# A minibinder against (5-formylfuran-3-yl)methyl phosphate synthase

The target was (5-formylfuran-3-yl)methyl phosphate synthase from Methylophilaceae.

Target sequence: MTSLLLSVRNAEETLLALQTQVGIIDFKDPALGALGALPAAQVQALLRLVAGRKLTSATIGDVPMTPDRIVPSALAMAGTGVDMVKVGIFKDGKPLACIQALSGLAQQGVSMVAVLMADQQPDLNQIVAIAQAGFKGVMLDTAVKNRSGLLQHLQMEEIQHFVALGRQYDLMIGLAGELRHQQVLELLPLAPDYIGVRGAASRGQDRISSLDVERIEGLLALLQ

Starting binder: SKEEKLEFYKENAKDLLEAIKDLKEEVKESASGPMTPEQKAENAELLATLNNGEEKYEKVLKQ

Predicted starting complex, target first:
């Protein structure tokens, strides 16, 4: 069964998500890019509001792809108590070295999800390294939020290949990237573990606007 | 069913009301110490949200 991952930015949105049947609450600032991080103190306060009722995730932000920047950032977000730390894997810098360096945190019990960017020609062979480093999961997203989403950047065959590789290595599999109602329906047959949304759940389908409970319920109805 | 959905919302509202009350106490306790103007504004906004949620879920439980 596919769960809905919903990105929230504050206490009001967290309470709204908690009233619904979303499976994962994702803490991020939609105004700060695709993986915009909330301050750790804010994540901690929101986690107390969630009080373990749902799975949680948080992003570390658009951190440069060097181990000396990535590892401390992931450790700091893990220290908030969030269930999963989302780490963007970008092409510039040293992404393979970063994946390998994060294995120490995975061995210490930090659950991490690697985020590959569909609009940046992601190297799907990195999924092998991600699995070997001990990550909990892998997901597709888009780095630029310009309403051009996952299916405008990758062919369905490429997304099917991503899902097959993640499954081969027992990774939790997420699909996101400017998904609207129609794209969610097209992706559901792939049976990802979760589909991530923000804009489709927001007023006017504007990701920086406020969340809309009727849109959230409509998206949840698709997953039935 | 409509009855199952209503029972879910009432049970969920009870749990959320408890979480709201717990967090309100934590925020009030932390506010008894020194705070920057930014921390003060953040706490005020958080408390306003929690108060609105408390009122909302208390109404749900009355029905």
């Amino acid at each position: 069964m596919t769960s809905l991952l919903l990105s929230v930015r504050n206490a009001e949105e967290t309470l709204l998500a908690l009233q619904t049947q979303v499976g994962i609450i994702d803490f991020k600032d939609p105004a700060l890019g695709a993986l915009g991080a909330l301050p750790a103190a804010q994540v901690q306060a929101l986690l107390r509001l969630v009080a373990g009722r749902k799975l949680t995730s948080a992003t570390i932000g658009d951190v440069p792809m060097t181990p000396d920047r990535i590892v401390p950032s992931a450790l700091a977000m893990a220290g908030t108590g969030v269930d999963m730390v989302k780490v963007g894997i970008f092409k510039d810098g040293k992404p393979l070295a970063c994946i390998q360096a994060l294995s120490g945190l995975a061995q210490q019990g930090v659950s991490m999800v690697a985020v590959l960017m569909a609009d940046q020609q992601p190297d799907l062979n990195q999924i092998v390294a991600i699995a070997q480093a001990g990550f909990k999961g892998v997901m597709l997203d888009t780095a630029v939020k310009n309403r051009s989403g996952l299916l405008q950047h990758l062919q369905m065959e490429e997304i099917q290949h991503f899902v097959a590789l993640g499954r081969q290595y027992d990774l939790m599999i997420g699909l996101a990237g400017e998904l609207r109602h129609q794209q969610v329906l097209e992706l559901l047959p792939l049976a990802p573990d979760y589909i991530g949304v923000r804009g489709a759940a927001s007023r006017g389908q504007d990701r920086i606007s406020s969340l809309d409970v009727e849109r959230i319920e409509g998206l949840l109805a698709l997953l039935q | 069913s409509k009855e199952e959905k209503l029972e879910f919302y009432k049970e969920n509202a009870k749990d959320l009301l408890e979480a709201i009350k717990d967090l309100k106490e934590e925020v009030k306790e932390s506010a008894s110490g020194p705070m920057t103007p930014e921390q003060k504004a953040e706490n005020a906004e958080l408390l306003a949200t929690l108060n609105n949620g408390e009122e909302k879920y208390e109404k749900v439980l009355k029905q």

All structures and binding changes here were computed rather than measured, reflecting how a structure prediction model judged each variant's interface.

## Around the target's Leu18 and Arg53

The first mutant changed the binder's asparagine 12 to isoleucine, aspartate 15 to arginine and threonine 49 to isoleucine. Asn12 had hydrogen-bonded to the backbone of target Leu18, Asp15 had made a backbone hydrogen bond with target Arg53, and Thr49 had rested against target Ala11 and Glu12. Predicted affinity fell, and no reliable complex emerged. Isoleucine's side chain cannot hydrogen-bond, and the new arginine may have repelled Arg53.

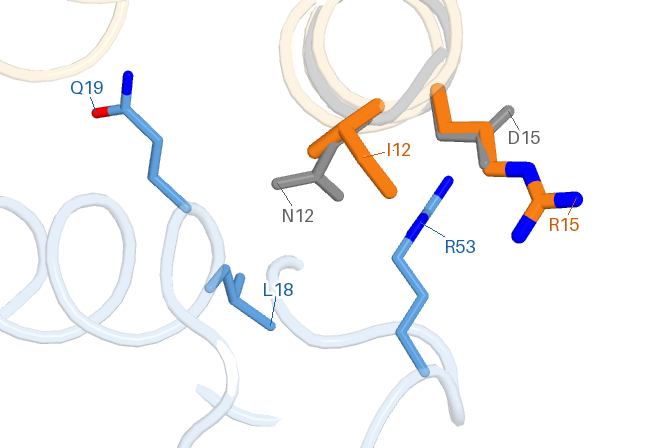
Asparagine 12 to isoleucine and aspartate 15 to arginine, overlaid on the parent's pose near target Leu18, Gln19 and Arg53, with old side chains gray, new ones orange and target residues blue. The close-ups each come from a single predicted structure, whose polar contacts are dashed; the text follows the consensus of the predictions, so the two can differ.

Next, binder aspartate 15, the partner of target Arg53, went to asparagine, and lysine 62, which had no regular contact, went to asparagine too. Predicted binding was essentially unchanged, so the starting design remained the parent. Asn15 lay against Arg53, while binder Leu23 gained contact with target Ala45 and binder Leu16 lost target Gln19. A negative charge at position 15 seemed dispensable.

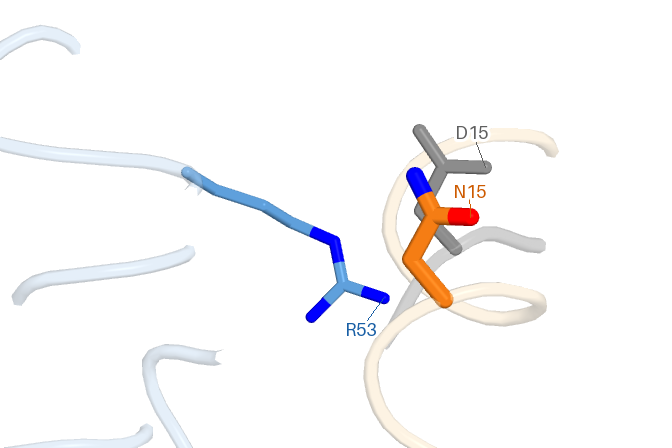
Aspartate 15 to asparagine, beside target Arg53.

The third mutant combined phenylalanine 8 to methionine, asparagine 12 to glutamine and tyrosine 57 to tryptophan. These binder residues had met target Gln21, the Leu18 backbone and Gln19, respectively. It underperformed in silico, leaving its placement uncertain. Glutamine kept the amide, but its extra length may have spoiled the hydrogen bond.

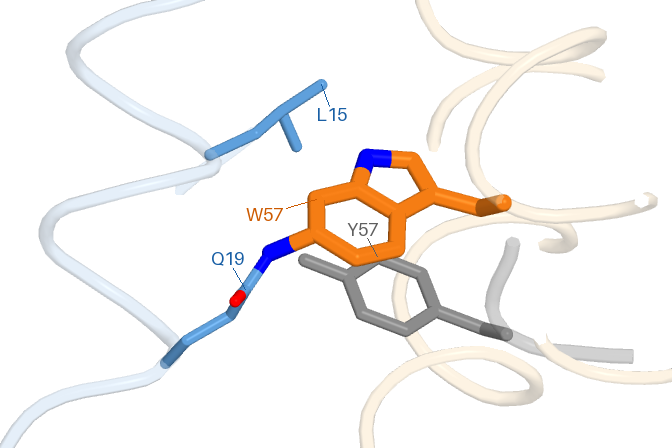
Tyrosine 57 to tryptophan, with target Leu15 and Gln19.

## Along the binder's first helix

Binder leucine 16, which had leaned on target Leu18 and Gln19, was changed to isoleucine, together with threonine 49 to isoleucine beside target Ala11 and Glu12. The result was a predicted loss, with no dependable structure of the complex. Isoleucine branches closer to the backbone than leucine and is bulkier than threonine, so either site could have been crowded.

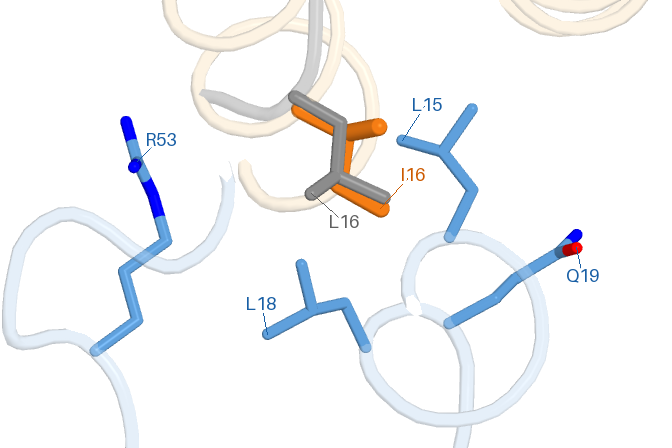
Leucine 16 to isoleucine, overlaid on the parent's pose near target Leu15, Leu18, Gln19 and Arg53.

Another mutant paired binder leucine 16 to tyrosine, at the contact with target Leu18 and Gln19, with glutamate 26 to arginine. Glu26 had formed a salt bridge with target Arg48. This design was expected to be a weaker binder and could not be placed with confidence. Reversing the charge plausibly turned attraction into repulsion, though the larger ring might also have interfered.

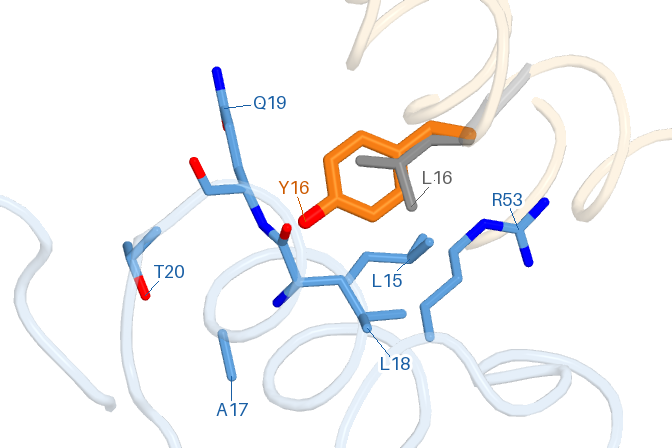
Leucine 16 to tyrosine, overlaid on the parent's pose near target Leu15, Leu18, Gln19 and Arg53.

Binder phenylalanine 8 to tyrosine was then tried with lysine 56 to arginine. Phe8 had lain against target Gln21, and Lys56 had only grazed target Gln19. Predicted affinity dropped, and the binding mode was unresolved. Both mutations were conservative, and the contacts offered no explanation.

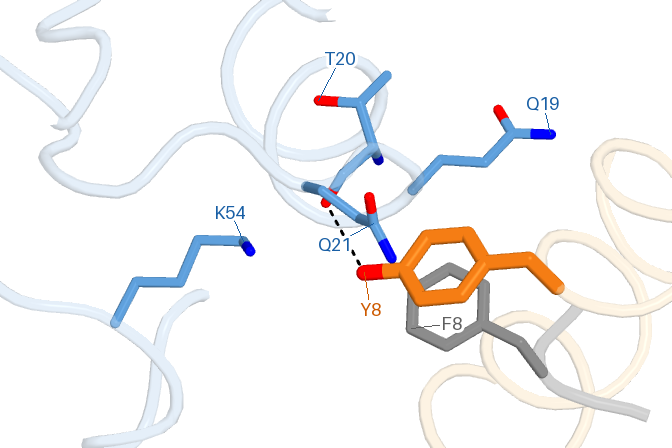
Phenylalanine 8 to tyrosine, with target Gln19, Thr20, Gln21 and Lys54.

Three binder mutations followed: aspartate 15 to glutamine, alanine 19 to isoleucine and glutamate 26 to glutamine. Asp15 and Glu26 had engaged target Arg53 and Arg48, while Ala19 had brushed target Leu49 and Arg53. The mutant was predicted to bind more weakly, without a trustworthy arrangement. A neutral residue had already been tolerated at position 15, which cast more suspicion on the lost salt bridge or the bulk at position 19.

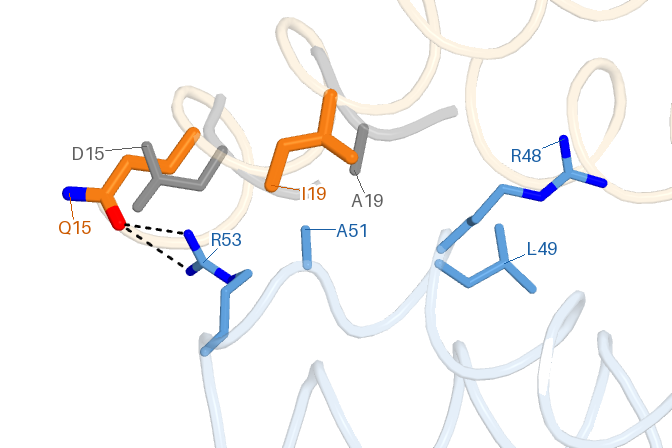
Alanine 19 to isoleucine and aspartate 15 to glutamine, with target Arg48, Leu49 and Arg53.

The next mutant took binder asparagine 12 to tryptophan and leucine 16 to phenylalanine. Both original residues had touched target Leu18, one by hydrogen bonding and the other by packing. It underperformed the parent in silico, and its position on the target was unclear. Two rings a helical turn apart may have needed more room than this surface offered.

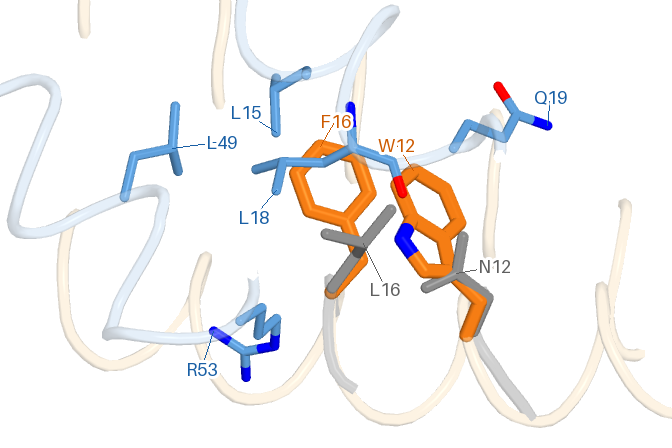
Asparagine 12 to tryptophan and leucine 16 to phenylalanine, overlaid on the parent's pose near target Leu15, Leu18 and Gln19.

Binder leucine 16 to isoleucine, at the contact with target Leu18 and Gln19, came up again with alanine 13 to methionine, where there had been no lasting contact. Predicted affinity fell, and no convincing complex formed. Two losing mutants now shared Ile16, suggesting that leucine's shape mattered, although neither isolated it.

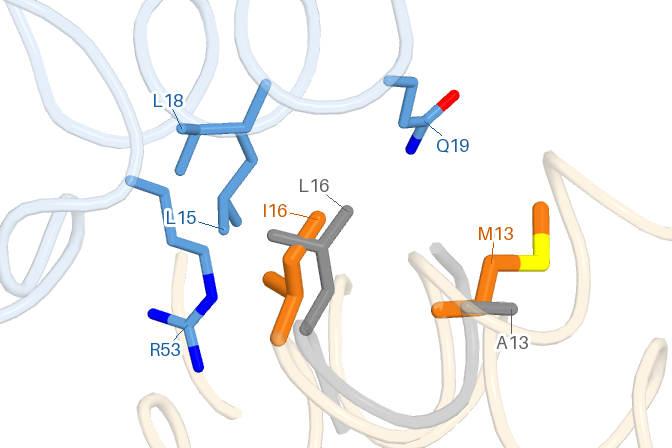
Leucine 16 to isoleucine and alanine 13 to methionine, with target Leu15, Leu18, Gln19 and Arg53.

The binder's tyrosine 9 then went to arginine, leucine 16 to glutamine and tyrosine 57 to phenylalanine. All three had bordered target Gln19, Tyr9 only faintly, and Leu16 had also touched target Leu18. A predicted loss followed, with no credible docking. Polar glutamine was probably a poor partner for the hydrophobic Leu18.

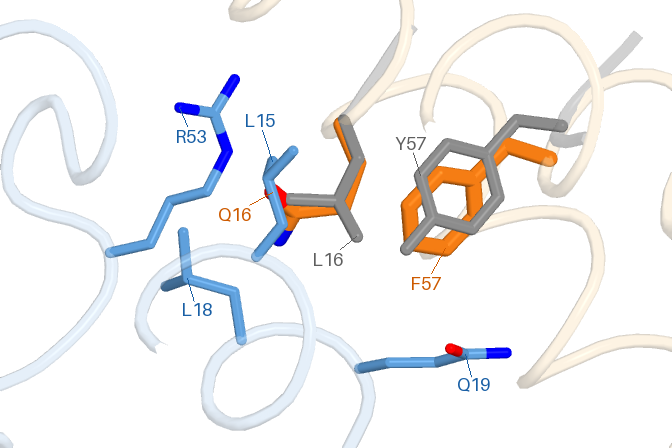
Leucine 16 to glutamine and tyrosine 57 to phenylalanine, overlaid on the parent's pose near target Leu15, Leu18 and Gln19.

## The target's Leu15 and Leu49 surface

One mutant carried binder alanine 19 to glutamate, threonine 49 to proline and leucine 50 to isoleucine. Ala19 had skimmed target Leu49 and Arg53, Thr49 had met target Ala11 and Glu12, and Leu50 had pressed on target Leu49. It was expected to be a weaker binder, and its orientation stayed undetermined. Proline may have distorted the second helix, and glutamate would have put charge beside a hydrophobic residue.

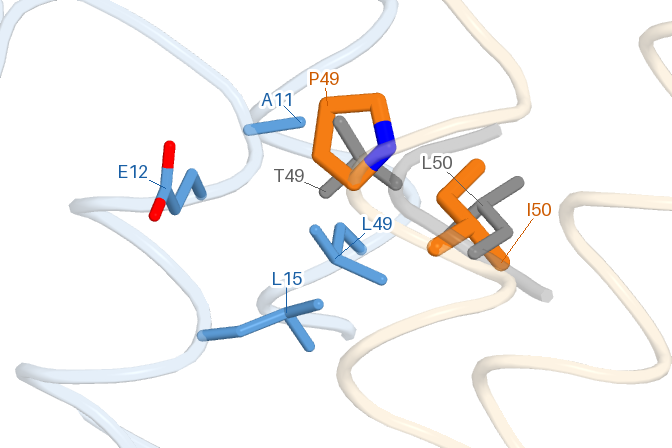
Threonine 49 to proline and leucine 50 to isoleucine, overlaid on the parent's pose near target Ala11, Glu12, Leu15 and Leu49.

Binder asparagine 12 to isoleucine returned alongside isoleucine 20 to lysine and leucine 50 to glutamine. The original residues had contacted the target's Leu18 backbone, Leu15 and Leu49, respectively. Predicted affinity declined, with no firm binding geometry. The mutations removed a hydrogen-bonding group and set polar side chains against two leucines, any of which could have hurt.

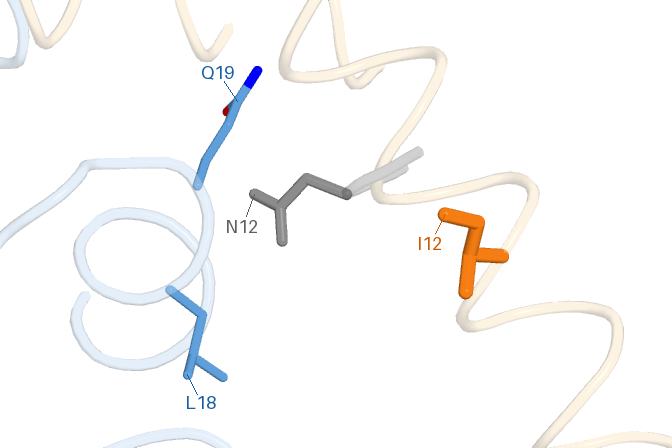
Asparagine 12 to isoleucine, overlaid on the parent's pose near target Leu18 and Gln19.

Next came binder phenylalanine 8 to tyrosine, tyrosine 9 to lysine and glycine 53 to phenylalanine. Phe8 had rested on target Gln21, Tyr9 had grazed target Gln19, and Gly53 had made no consistent contact. The predicted gain was large, and this mutant became the parent. Phe53 spread across target Glu12, Leu15 and Leu16, whereas Tyr8 only brushed Gln21 and Lys9 had no regular partner. Binder Leu23 also picked up target Ala45, and binder Leu16 let go of target Gln19. The likeliest explanation was that the new ring covered hydrophobic surface that glycine had left bare, though it was not tested alone.

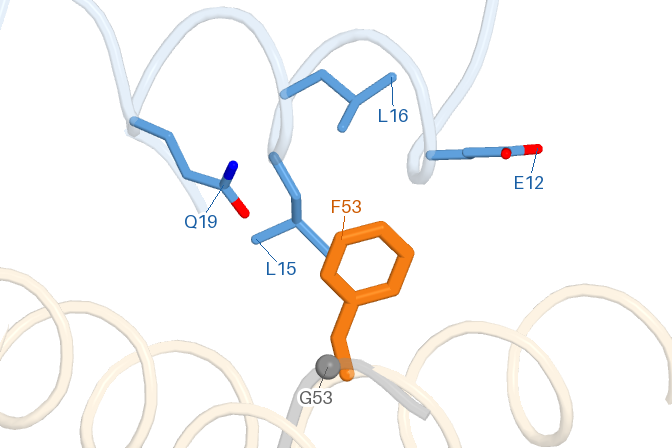
Glycine 53 to phenylalanine, with target Glu12, Leu15, Leu16 and Gln19.

In this parent, binder leucine 50 went to alanine and phenylalanine 53 to leucine. Leu50 had touched target Leu49, and Phe53 had covered target Glu12, Leu15 and Leu16. Predicted affinity fell sharply, and the complex was no longer well defined. Shrinking both side chains probably left gaps in the packing.

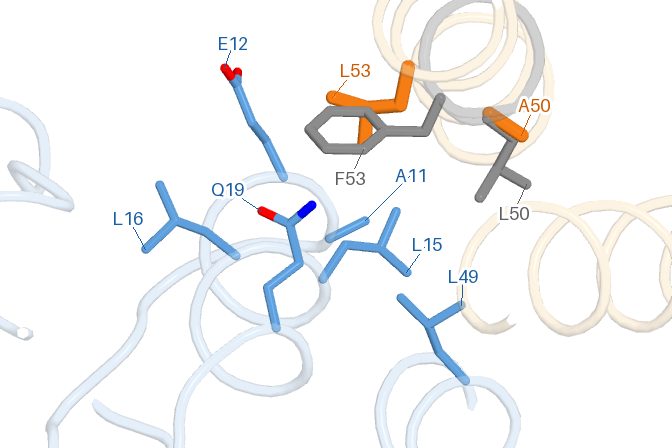
Phenylalanine 53 to leucine and leucine 50 to alanine, with target Glu12, Leu15, Leu16 and Leu49.

Binder leucine 23 to phenylalanine was then paired with phenylalanine 53 to alanine. Leu23 had nestled among target Ala45, Arg48 and Leu49, while Phe53 had lain over target Glu12, Leu15 and Leu16. The mutant was predicted to bind far more weakly and found no reliable placement. Alanine could hardly have covered the same area, and Phe23 may have been too large.

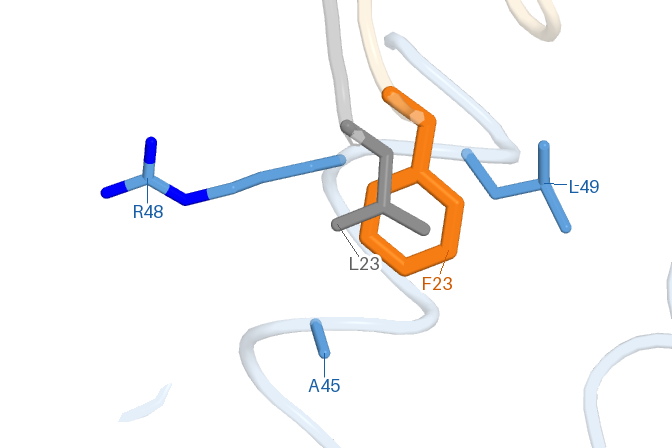
Leucine 23 to phenylalanine, with target Ala45, Arg48 and Leu49.

## Around the target's Glu12, Arg48 and Gln19

The following mutant changed binder serine 32 to lysine and asparagine 52 to lysine, both at positions without a persistent target contact. It outperformed the parent in silico and replaced it. Lys52 formed a salt bridge with target Glu12, Lys32 stayed unengaged, and binder Tyr8 gained a hydrogen bond to target Gln21. The new charge pair was the most plausible cause, although the two lysines were never separated.

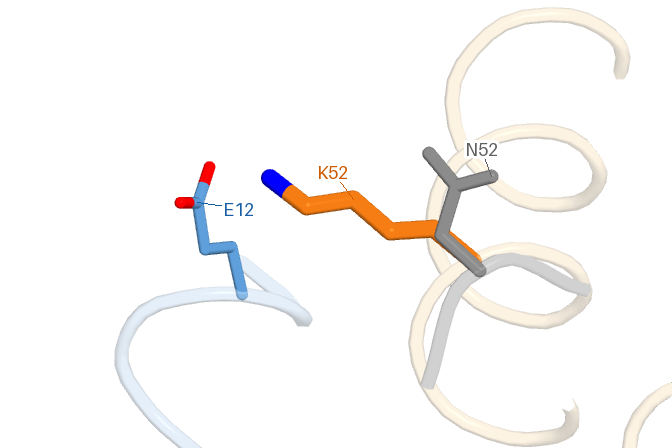
Asparagine 52 to lysine, beside target Glu12.

Binder leucine 23 to phenylalanine, at the contact with target Ala45, Arg48 and Leu49, was next combined with phenylalanine 53 to threonine, over target Glu12, Leu15 and Leu16. A large predicted loss resulted, with the binder's position in doubt. Small, polar threonine probably covered the leucines poorly, but Phe23 again shared the suspicion.

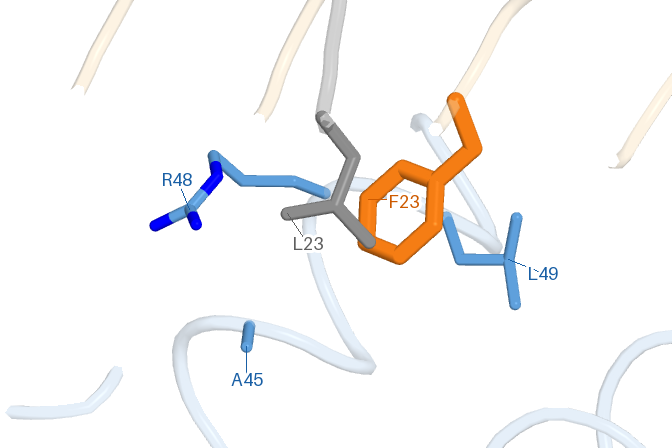
Leucine 23 to phenylalanine, shown among target Ala45, Arg48 and Leu49.

Binder tyrosine 57 then went to phenylalanine and valine 60 to leucine. Tyr57 had both rested on and hydrogen-bonded to target Gln19, while Val60 had no stable contact. Predicted affinity rose, and both mutations were kept. Phe57 still lay against Gln19 without the hydrogen bond, and Leu60 found no regular partner. The contacts did not explain the gain, though leucine generally suits a helix better than valine. Phe57 had also appeared in an earlier losing mutant, so that loss had been a poor guide to its individual worth.

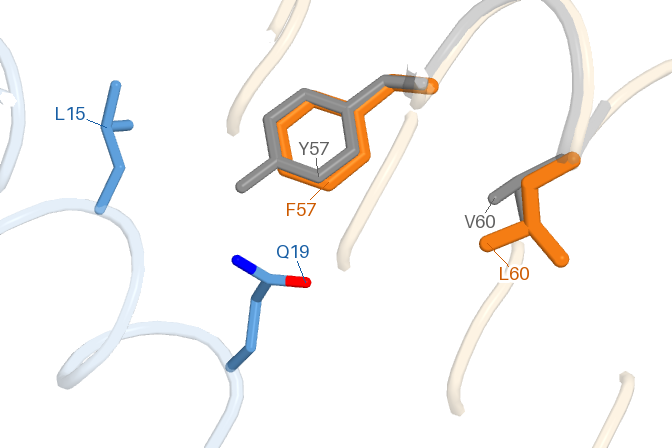
Tyrosine 57 to phenylalanine and valine 60 to leucine, with target Leu15 and Gln19.

## The whole interface

That last mutant was the best overall, with a confidently modelled interface and a far higher predicted affinity than the start. It carried Tyr8, Lys9, Lys32, Lys52, Phe53, Phe57 and Leu60.

Final binder: SKEEKLEYKKENAKDLLEAIKDLKEEVKESAKGPMTPEQKAENAELLATLNKFEEKFEKLLKQ

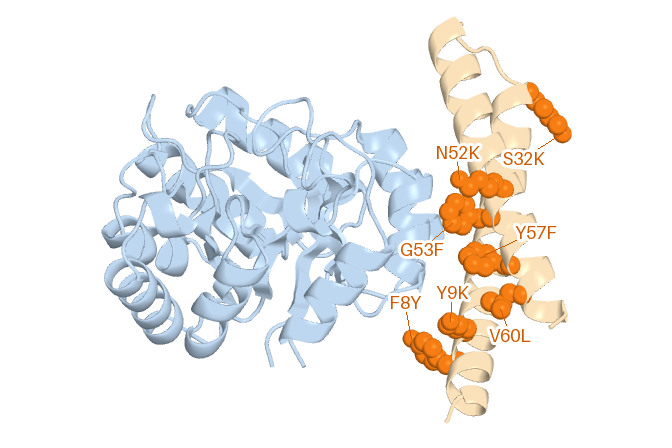
The final complex, with the target pale blue, the binder pale orange and side chains that differ from the start as orange spheres.

The predictions favored a hydrophobic center, with binder Phe53 over target Glu12, Leu15 and Leu16, binder Ile20 on target Leu15, and binder Leu16 on target Leu18. Binder Ala19, Leu23 and Leu50 gathered around target Leu49, and binder Thr49 rested on target Ala11 and Glu12.

Around that center they favored complementary polar groups. Binder Glu26 and Asp15 paired with target Arg48 and Arg53, although asparagine had served about as well at position 15 in the starting background, and binder Lys52 paired with target Glu12. Binder Asn12, Tyr8 and Lys56 hydrogen-bonded to the target's Leu18 backbone, Gln21 and Gln19, respectively, with binder Phe57 also against Gln19.

Because every mutant carried several mutations, the cautions were inferences. The predictions argued against shrinking binder Phe53, replacing binder Asn12 or Leu16, adding bulk at binder positions 19 and 23, and putting proline in the second helix. They also disfavored polar side chains in place of the binder's contacting leucines and isoleucine, and positive charges facing the target's arginines.